# A minibinder for a bacterial uracil-DNA glycosylase-like domain-containing protein

Target sequence: MSRRRKGGMSMSAVEMALSWRARAAIEAEPGDRPGPAAAPSPELLASLRHHLLAGETHYPDRPGMVDLRRLVGAALPGAGYPERGADGVLITASEGESLFVTLLGLGAGKGASYTGSAPGRHSRLFDWMGLVMADPDAADHEAPAFDYTDRAHDAAQETRGRVERDLSVPRIHAIGDPLFRSDAAAHSDDALAKVIVIGSLDGLAAMQPFRLGFVAAPPKTLAGITRWKQASSICSPAPSQRAALFALGVRP

Starting binder sequence: LMLSVDLDNATAEEMQEILLSRAAILIAQGAPPEMVRTFYQFAERLGVDPPETRETRELVKKYLEENQ

Modelled complex:
Amino acid sequence: MSRRRKGGMSMSAVEMALSWRARAAIEAEPGDRPGPAAAPSPELLASLRHHLLAGETHYPDRPGMVDLRRLVGAALPGAGYPERGADGVLITASEGESLFVTLLGLGAGKGASYTGSAPGRHSRLFDWMGLVMADPDAADHEAPAFDYTDRAHDAAQETRGRVERDLSVPRIHAIGDPLFRSDAAAHSDDALAKVIVIGSLDGLAAMQPFRLGFVAAPPKTLAGITRWKQASSICSPAPSQRAALFALGVRP
Amino acid sequence: LMLSVDLDNATAEEMQEILLSRAAILIAQGAPPEMVRTFYQFAERLGVDPPETRETRELVKKYLEENQ
């Protein structure tokens, strides 16, 4: 990349890195991609303006706005998981990022093995991180680092498998986007209290330009994941979090 | 509006840009070198060499060699 200044400037590698989002947005012409996001409603824009003028722009690396974390945690029983307080929820930019930072927090990714579901929609991330499904017949198989279940995908029959699921390791459930769109009669299951839950908030009607994900886990487990979220995040989720709160009925 | 990055849908080149950009930002922020190394190593695993990121790649590589 040239060392030109932005607006006629010489760019260091750091400055080039900080400008890549604008370039990626310009160059991402939409062959297989969604068209431009729908414009936010005037009411959403007024809420965003109100909160930005009130200074809701600092500390973008926090685990997410406390109100949003609390609402996500309160919604977990509808998906079958124990309720969490805000200290058990981390806001991310997507379910994919939630998975990535969870795996980093668990120390996975250098050829680590796992049990459970095939990765499905996260298969590129699993391949990229070098994760392999455990093979109990391998002479020197490494003990699994985690167990993975994709509950959003109907891969429950994808327990190919092989290895009995080793429930003594961390368990990750990817649930997609059910929290605020389903009232199916799910009962909270205390056996799932230690499960690390990852999901998406994209299904909220106002969220399409404002993508969000989450991690829900016991607070001690979540602390390690949060450290990696801070290291990995370029995006500030503040406007996206405010849009999610607006969609959930939280008004100025 | 804010642009979001989707790690599951990024091309290898986009993912490599994201990871190298993140590594460069971590260098500027004074983060521990092992965090920088983690992002660099994942970027290298993608196996792509776009011209747009070569300068950043070499900067991060040099940093890691100097900060063993």

Nothing here was measured in a lab: the structures and all effects on binding are computed predictions.

## The helices facing the target's Trp20 and Trp128

Predicted binding by the Ser21Leu mutant trailed that of the baseline, which at this point was the starting design. Ser21, in the binder's first helix, had rested against the target's Trp20. A bulkier leucine may have been hard to fit there, but the mutant could not be placed reliably on the target, so the cause remained uncertain. Serine stayed.

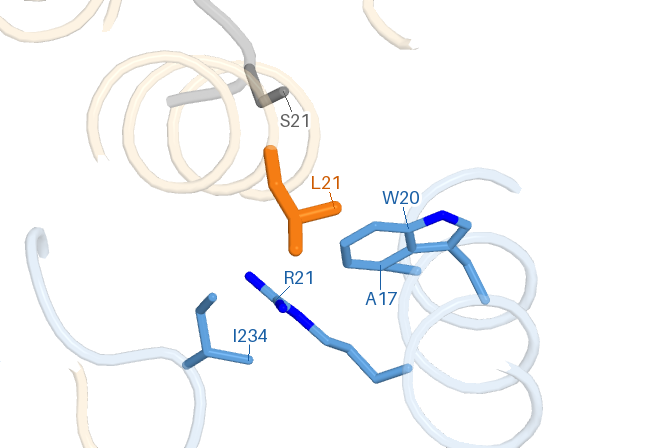
Ser21Leu, with the old side chain in gray, the new one in orange, and the target's Ala17, Trp20, Arg21 and Ile234 in blue. Throughout, dashed lines are the polar contacts of just the one model drawn; only those that persist from model to model count as bonds in the text.

With Phe42Leu in place, the binder was predicted to hold the target far more tightly. Phe42, in the second helix, had lain against the target's Phe100, Leu104, Gly109, Trp128 and Met129. Leucine kept Phe100, Trp128 and Met129 as partners and added a backbone hydrogen bond to Trp128. As the binder resettled, its Met2 left the target's Pro237 and its Asp8 left the target's His122.

Leucine is hydrophobic like phenylalanine but smaller, and it may have let the helix sit more comfortably against a patch already rich in aromatic rings. This mutant became the baseline.

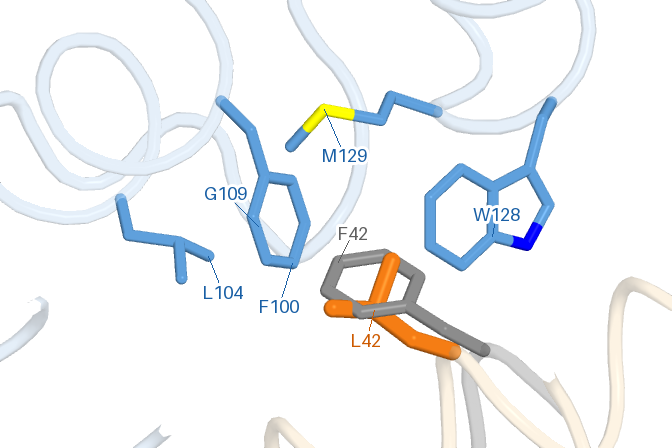
Phe42Leu among the target's Phe100, Leu104, Gly109, Trp128 and Met129.

For Arg45Leu, computed binding got much worse. Arg45, one turn along the same helix, had donated a hydrogen bond to the backbone of the target's Trp128. A leucine side chain cannot do that, and it leaned on the target's Lys110 instead. The binder moved, and its Leu42 lost both packing and hydrogen bonding with Trp128.

The binder's Asp8 traded the target's Arg124 for His122, and its Phe39 reached the target's Phe100, but these gains apparently could not offset a looser grip around Trp128. Arginine was retained.

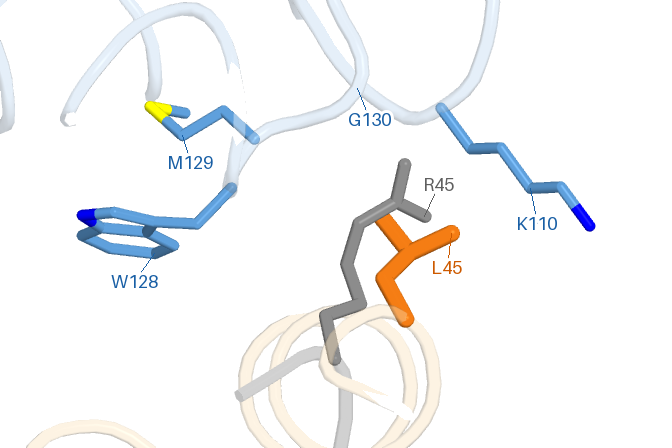
Arg45Leu beside the target's Lys110, Trp128, Met129 and Gly130.

## The N-terminal loop and the start of the first helix

Modelled binding by Leu1Met/Met2Ala/Ser4Gly resembled that of the baseline. All three edits lay in the binder's N-terminal loop, where positions 1 and 4 had no lasting partner before or after. Shortening Met2 removed its contact with the target's Cys235, while a shift in position brought the binder's Asp8 and Phe39 to the target's His122 and Phe100, respectively. Either these changes balanced out or they mattered little. The edits were not kept.

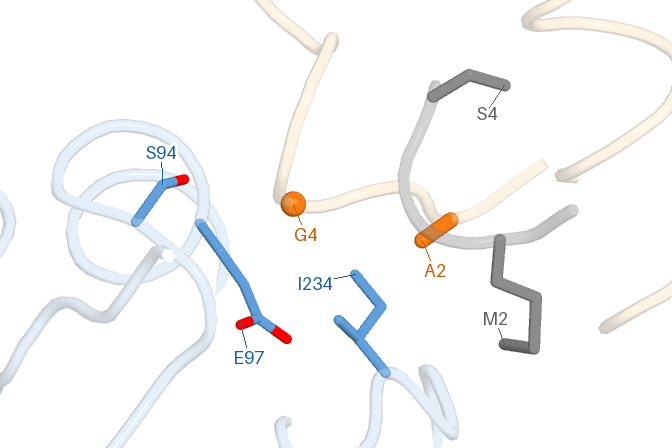
Met2Ala and Ser4Gly near the target's Ser94, Glu97 and Ile234, with the old binder overlaid on the new pose.

Once Glu14Trp was introduced, the binder was expected to bind far more loosely. Neither residue at this first-helix position touched the target consistently, yet the mutant docked in a different way. Replacing a charged, helix-friendly side chain with a large aromatic one might have disturbed the binder or favored another arrangement, though the local contacts offered no explanation. Glu14 stayed.

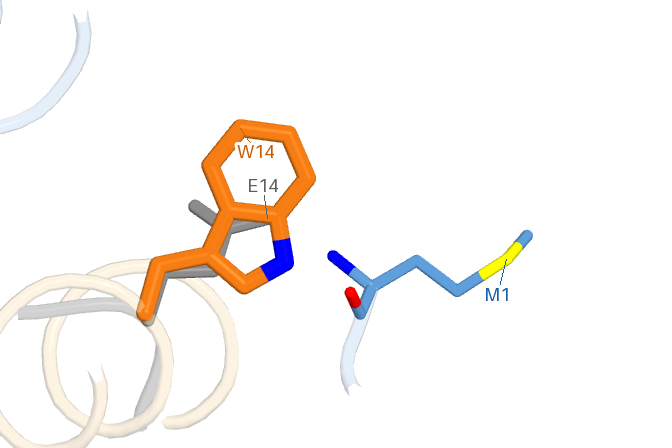
Glu14Trp and the target's Met1, with the old binder superimposed on the new pose.

With Ser4Thr, predicted binding stayed about where it was. Ser4 had no stable partner in the baseline, whereas threonine, with its extra methyl group, nestled against the target's Ala93 and Pro237. The binder's Leu1 and Met2 also formed backbone hydrogen bonds to the target's Tyr59. Pinning down a flexible terminus costs entropy, which may be why the added contacts brought no clear benefit. The baseline was unchanged.

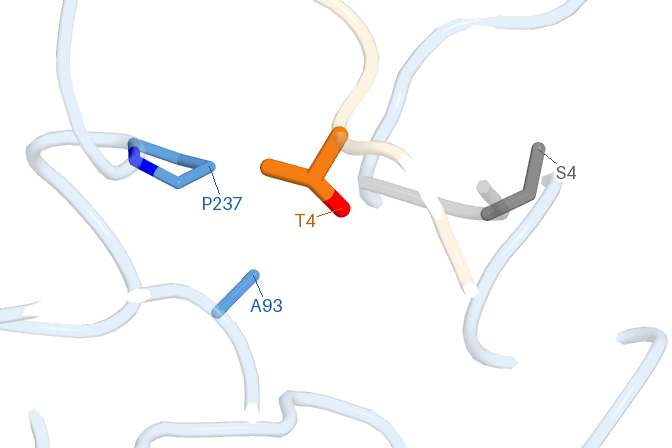
Ser4Thr with the target's Ala93 and Pro237, the old binder overlaid on the new pose.

The computed affinity of Val5Ala/Asp6Gln/Ala10Trp fell short of the baseline's. In the binder's loop, Ala10 had made a backbone hydrogen bond to the target's Arg124, which tryptophan only grazed. Position 5 went from no regular contact to brushing the target's Arg211, and position 6 was unengaged in both models.

Elsewhere, the binder's Leu7 came off the target's Phe100, its Met15 came off Trp128, and its Arg22 lost a hydrogen bond to the backbone of Ser232. Those losses plausibly explained the decline, although no single edit could be blamed. All three were dropped.

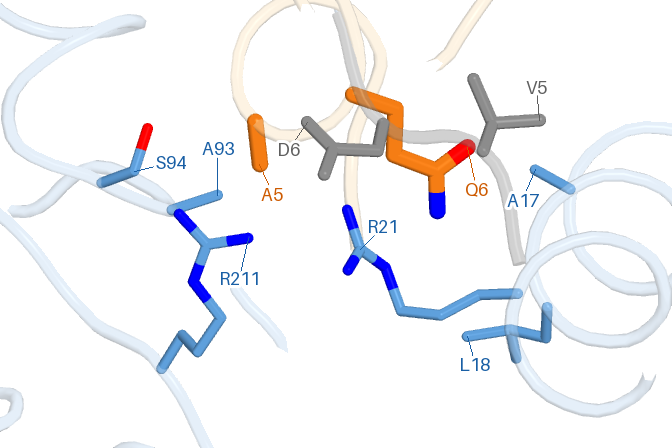
Val5Ala and Asp6Gln with target residues including Arg21, Ser94 and Arg211, the old binder laid over the new pose.

Carrying Ala12Glu, the binder was predicted to bind much as before. Ala12, early in the first helix, had only skimmed the target's Arg124. Glutamate can pair with arginine, but here the binder shifted and the new side chain found no steady partner. An opposite charge nearby was not enough to make a salt bridge, and alanine was kept.

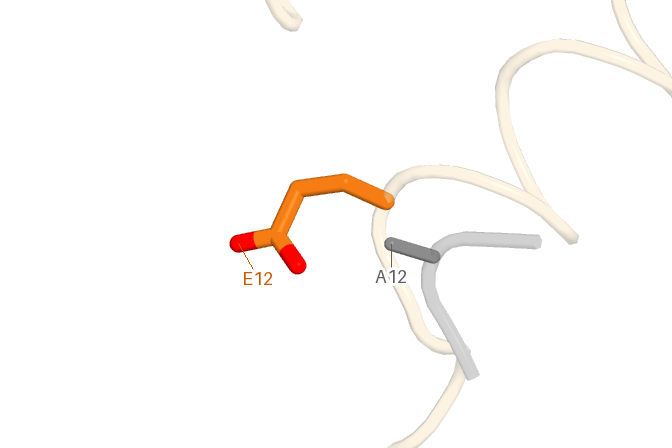
Ala12Glu, with no target residue near enough to be drawn.

For Met2Ser, modelled binding was essentially unchanged. The small, polar serine gave up methionine's contact with the target's Cys235 and made none of its own. As with the earlier mutant containing Met2Ala, this suggested that the contact contributed little. The edit was not carried forward.

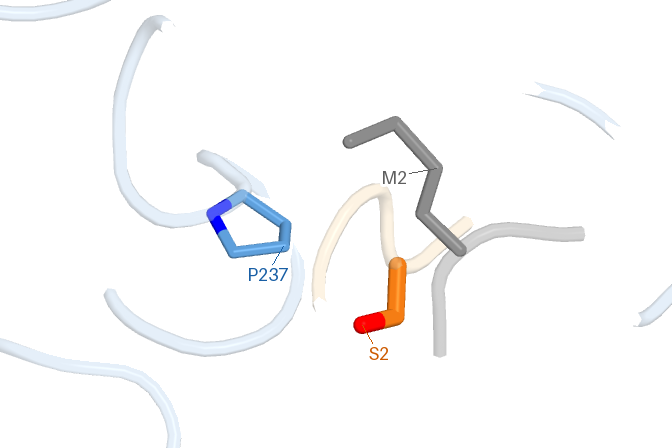
Met2Ser near the target's Pro237, with the old binder superimposed on the new pose.

## The N-terminal tip and the third helix

Predicted binding by Leu1Met/Met2Ala/Thr56Ile lagged far behind the baseline. Binder positions 1 and 56 had been free of the target; now Met1 made a backbone hydrogen bond to the target's Tyr59, and Ile56, in the third helix, lay against the target's Trp20. Ala2 only brushed the target's Cys235 and Pro237, where methionine had packed against Cys235.

The repositioned binder gained a hydrogen bond from Asp8 to the target's His122 and a contact from Ile27 to the target's Met9, but its Arg22 came close to the target's Arg21. Repulsion between those positive charges may have contributed. Thr56Ile was never tried alone, so its share was unknown, and the set was discarded.

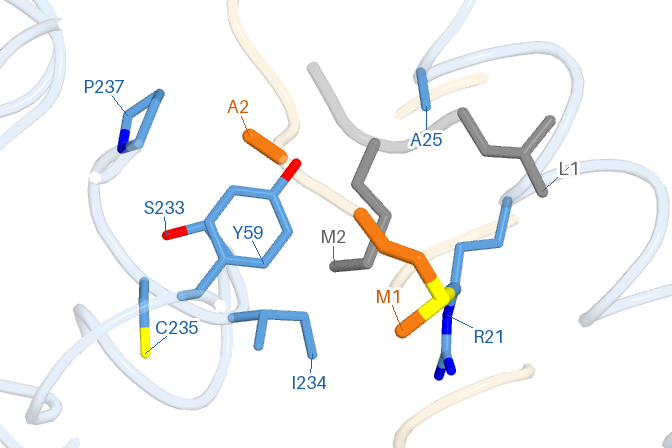
Leu1Met and Met2Ala with target residues including Arg21, Tyr59, Cys235 and Pro237.

With Leu1Met alone, the binder was expected to hold the target more loosely. Neither side chain had a lasting contact, so any effect seemed indirect. The binder's Val5 met the target's Trp128, its Leu7 moved from the target's Phe100 to Arg124, and its Asp8 lost a backbone hydrogen bond to that arginine. Leaving Phe100 may have been costly, but Leu1Met had been tolerated alongside Met2Ala/Ser4Gly, so the penalty appeared to depend on context. Leu1 remained.

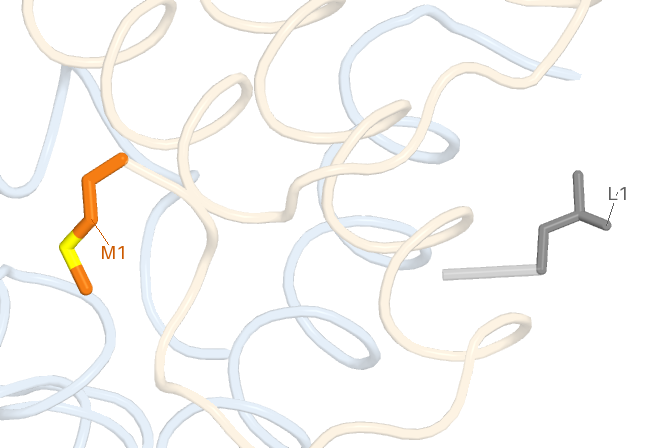
Leu1Met, with the old binder overlaid on the new pose and no target residue close enough to draw.

In the case of Glu52Ser, computed binding held roughly level. The binder shifted, but this third-helix position engaged the target with neither side chain, consistent with its charge mattering little to the interface. The baseline stood.

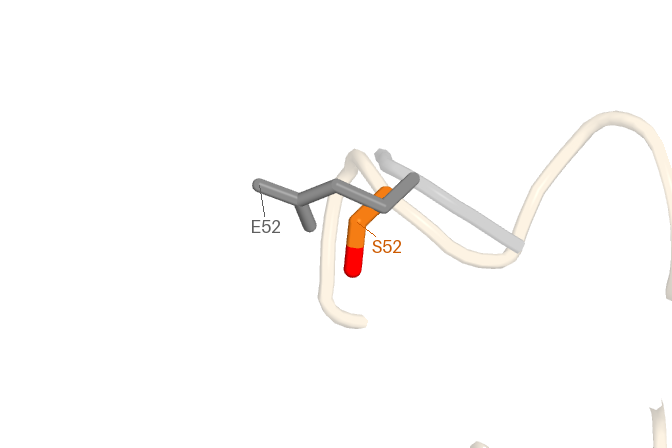
Glu52Ser, with no target residue within drawing range.

## Around the target's Phe100, His122 and Trp128

Predicted binding by Leu7Phe/Ile18Phe/Leu59Ala surpassed that of the baseline. In the binder's loop, Leu7 had touched only the target's Phe100, while phenylalanine spread across Gly96, Glu97 and Phe100. In the first helix, Phe18 reached the target's Ser232, where Ile18 had lacked a stable partner. Position 59, in the third helix, stayed out of the interface. The binder's Asp8 exchanged its backbone hydrogen bond to the target's Arg124 for hydrogen bonding and packing with His122, and its Phe39 settled against the target's Phe100.

A flat ring suits the shallow surface that glycine leaves on a helix, so Phe7 was a plausible contributor, but no mutant separated the three edits. They went forward together as the new baseline.

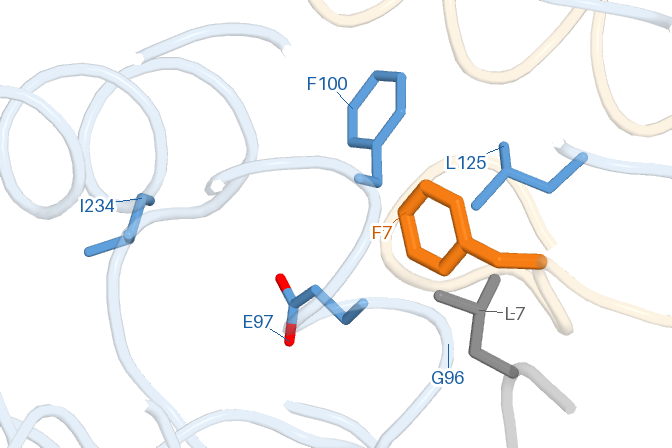
Leu7Phe beside the target's Gly96, Glu97, Phe100, Leu125 and Ile234.

Once Ser21Leu/Gln29Arg/Leu46Asn was added, the modelled binder bound less tightly. In the first helix, Leu21 reached the target's Trp20, which serine had not held in this baseline, and position 29 remained unengaged. In the second helix, Asn46 preserved leucine's contact with the target's Trp128 and added a hydrogen bond to it. The binder's Phe7, Leu42 and Arg45 also picked up the target's Leu125, Gly109 and Lys110, respectively.

These gains did not account for the result. Ser21Leu had already fared poorly alone, and stripping water from a polar asparagine can cost more than a hydrogen bond repays, so either might have been involved. None of the edits was kept.

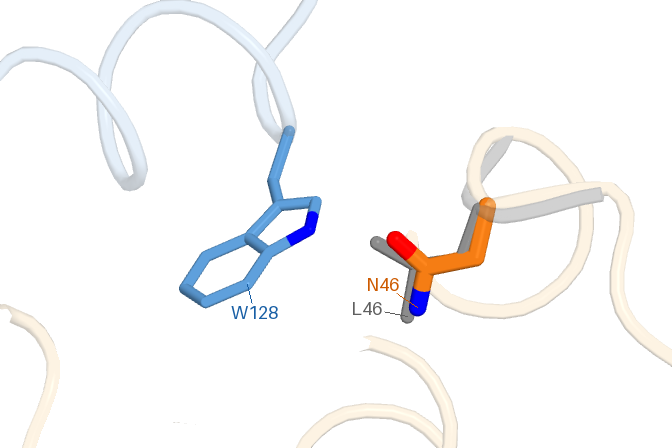
Leu46Asn against the target's Trp128, with the old binder laid over the new pose.

As for Ala12Val, predicted binding stayed about the same. Alanine had lightly touched the target's Trp128, and the larger valine made only glancing contact with Arg124 and Trp128. Together with Ala12Glu, this suggested a tolerant position on the rim of the interface. Ala12 was left in place.

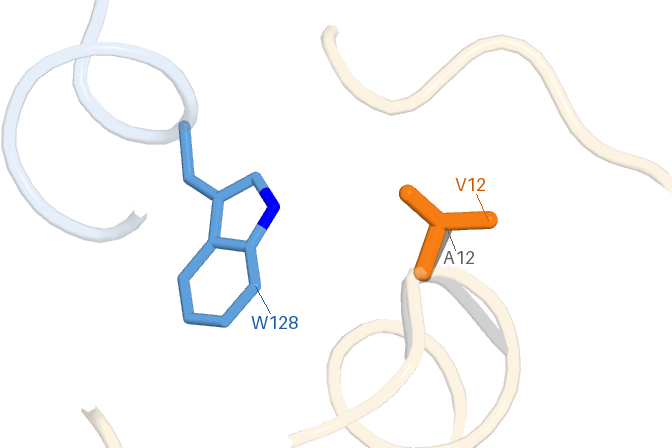
Ala12Val near the target's Trp128.

Computed binding by Asp8Leu/Arg45Pro/Glu52Leu was weaker than the baseline's. The binder's Asp8 had sat against the target's His122 and hydrogen-bonded to it, whereas leucine merely skimmed Arg121, His122 and Arg124. Its Arg45 had stretched along the target's Trp128, Met129 and Gly130, whereas proline just grazed Lys110. Position 52 again had no partner.

Proline also lacks the backbone NH that a helix uses for hydrogen bonding, so it may have distorted the second helix. The losses at positions 8 and 45 could not be weighed separately, and the mutant was set aside.

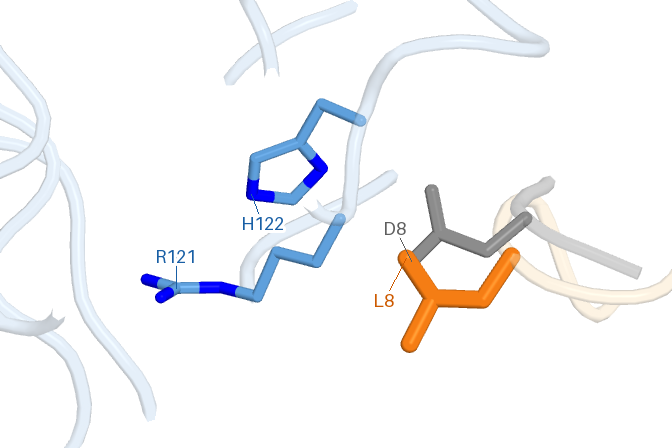
Asp8Leu by the target's Arg121 and His122, with the old binder superimposed on the new pose.

## The interface as a whole

The best design overall carried Leu7Phe/Ile18Phe/Phe42Leu/Leu59Ala. It was predicted to bind far better than the starting design, and its interface was modelled with confidence.

Final binder sequence: LMLSVDFDNATAEEMQEFLLSRAAILIAQGAPPEMVRTFYQLAERLGVDPPETRETREAVKKYLEENQ

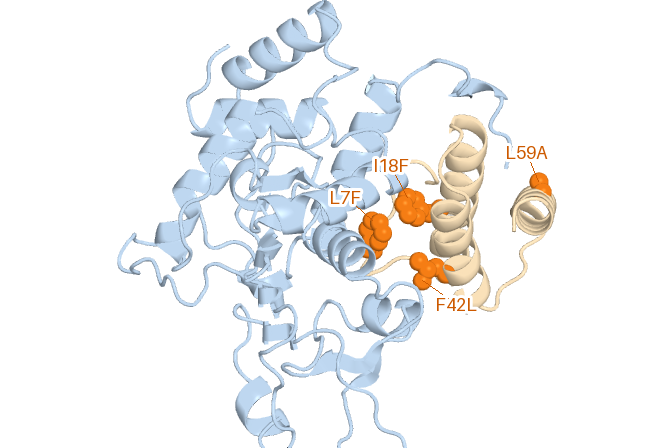
The final complex, with the target in pale blue, the binder in pale orange and the side chains that differ from the start as orange spheres.

The predictions favored a largely hydrophobic face on the binder's second helix. Its Met35, Thr38 and Phe39 gathered around the target's Trp228, with Phe39 extending to Phe100 and Leu104. Its Leu42 met the target's Phe100 and Met129, and its Leu46 met Trp128. The clearest single preference was leucine over phenylalanine at position 42. At position 45, the long arginine lying along the target's Trp128, Met129 and Gly130 was strongly preferred to leucine.

The first helix added Phe18 and Arg22 against the target's Ser232, and Leu26 against its Ala231. From the loop, Phe7 covered the target's Gly96, Glu97 and Phe100, though the rings at positions 7 and 18 were favored only as a set with Ala59. The loop also supplied polar links to the target: a salt bridge from Asp6 to Arg211, a hydrogen bond from Asp8 to His122, and a backbone hydrogen bond from Ala10 to Arg124.

Single edits at binder positions 2, 4, 12 and 52 made little predicted difference. The models argued against tryptophan at 14, leucine at 21 or 45, and methionine on its own at 1, and less directly against tryptophan at 10, leucine at 8, proline at 45, asparagine at 46 and isoleucine at 56. Above all, they favored well-sized hydrophobic side chains around the target's Phe100, Trp128 and Trp228, with the neighboring polar residues of the binder left intact.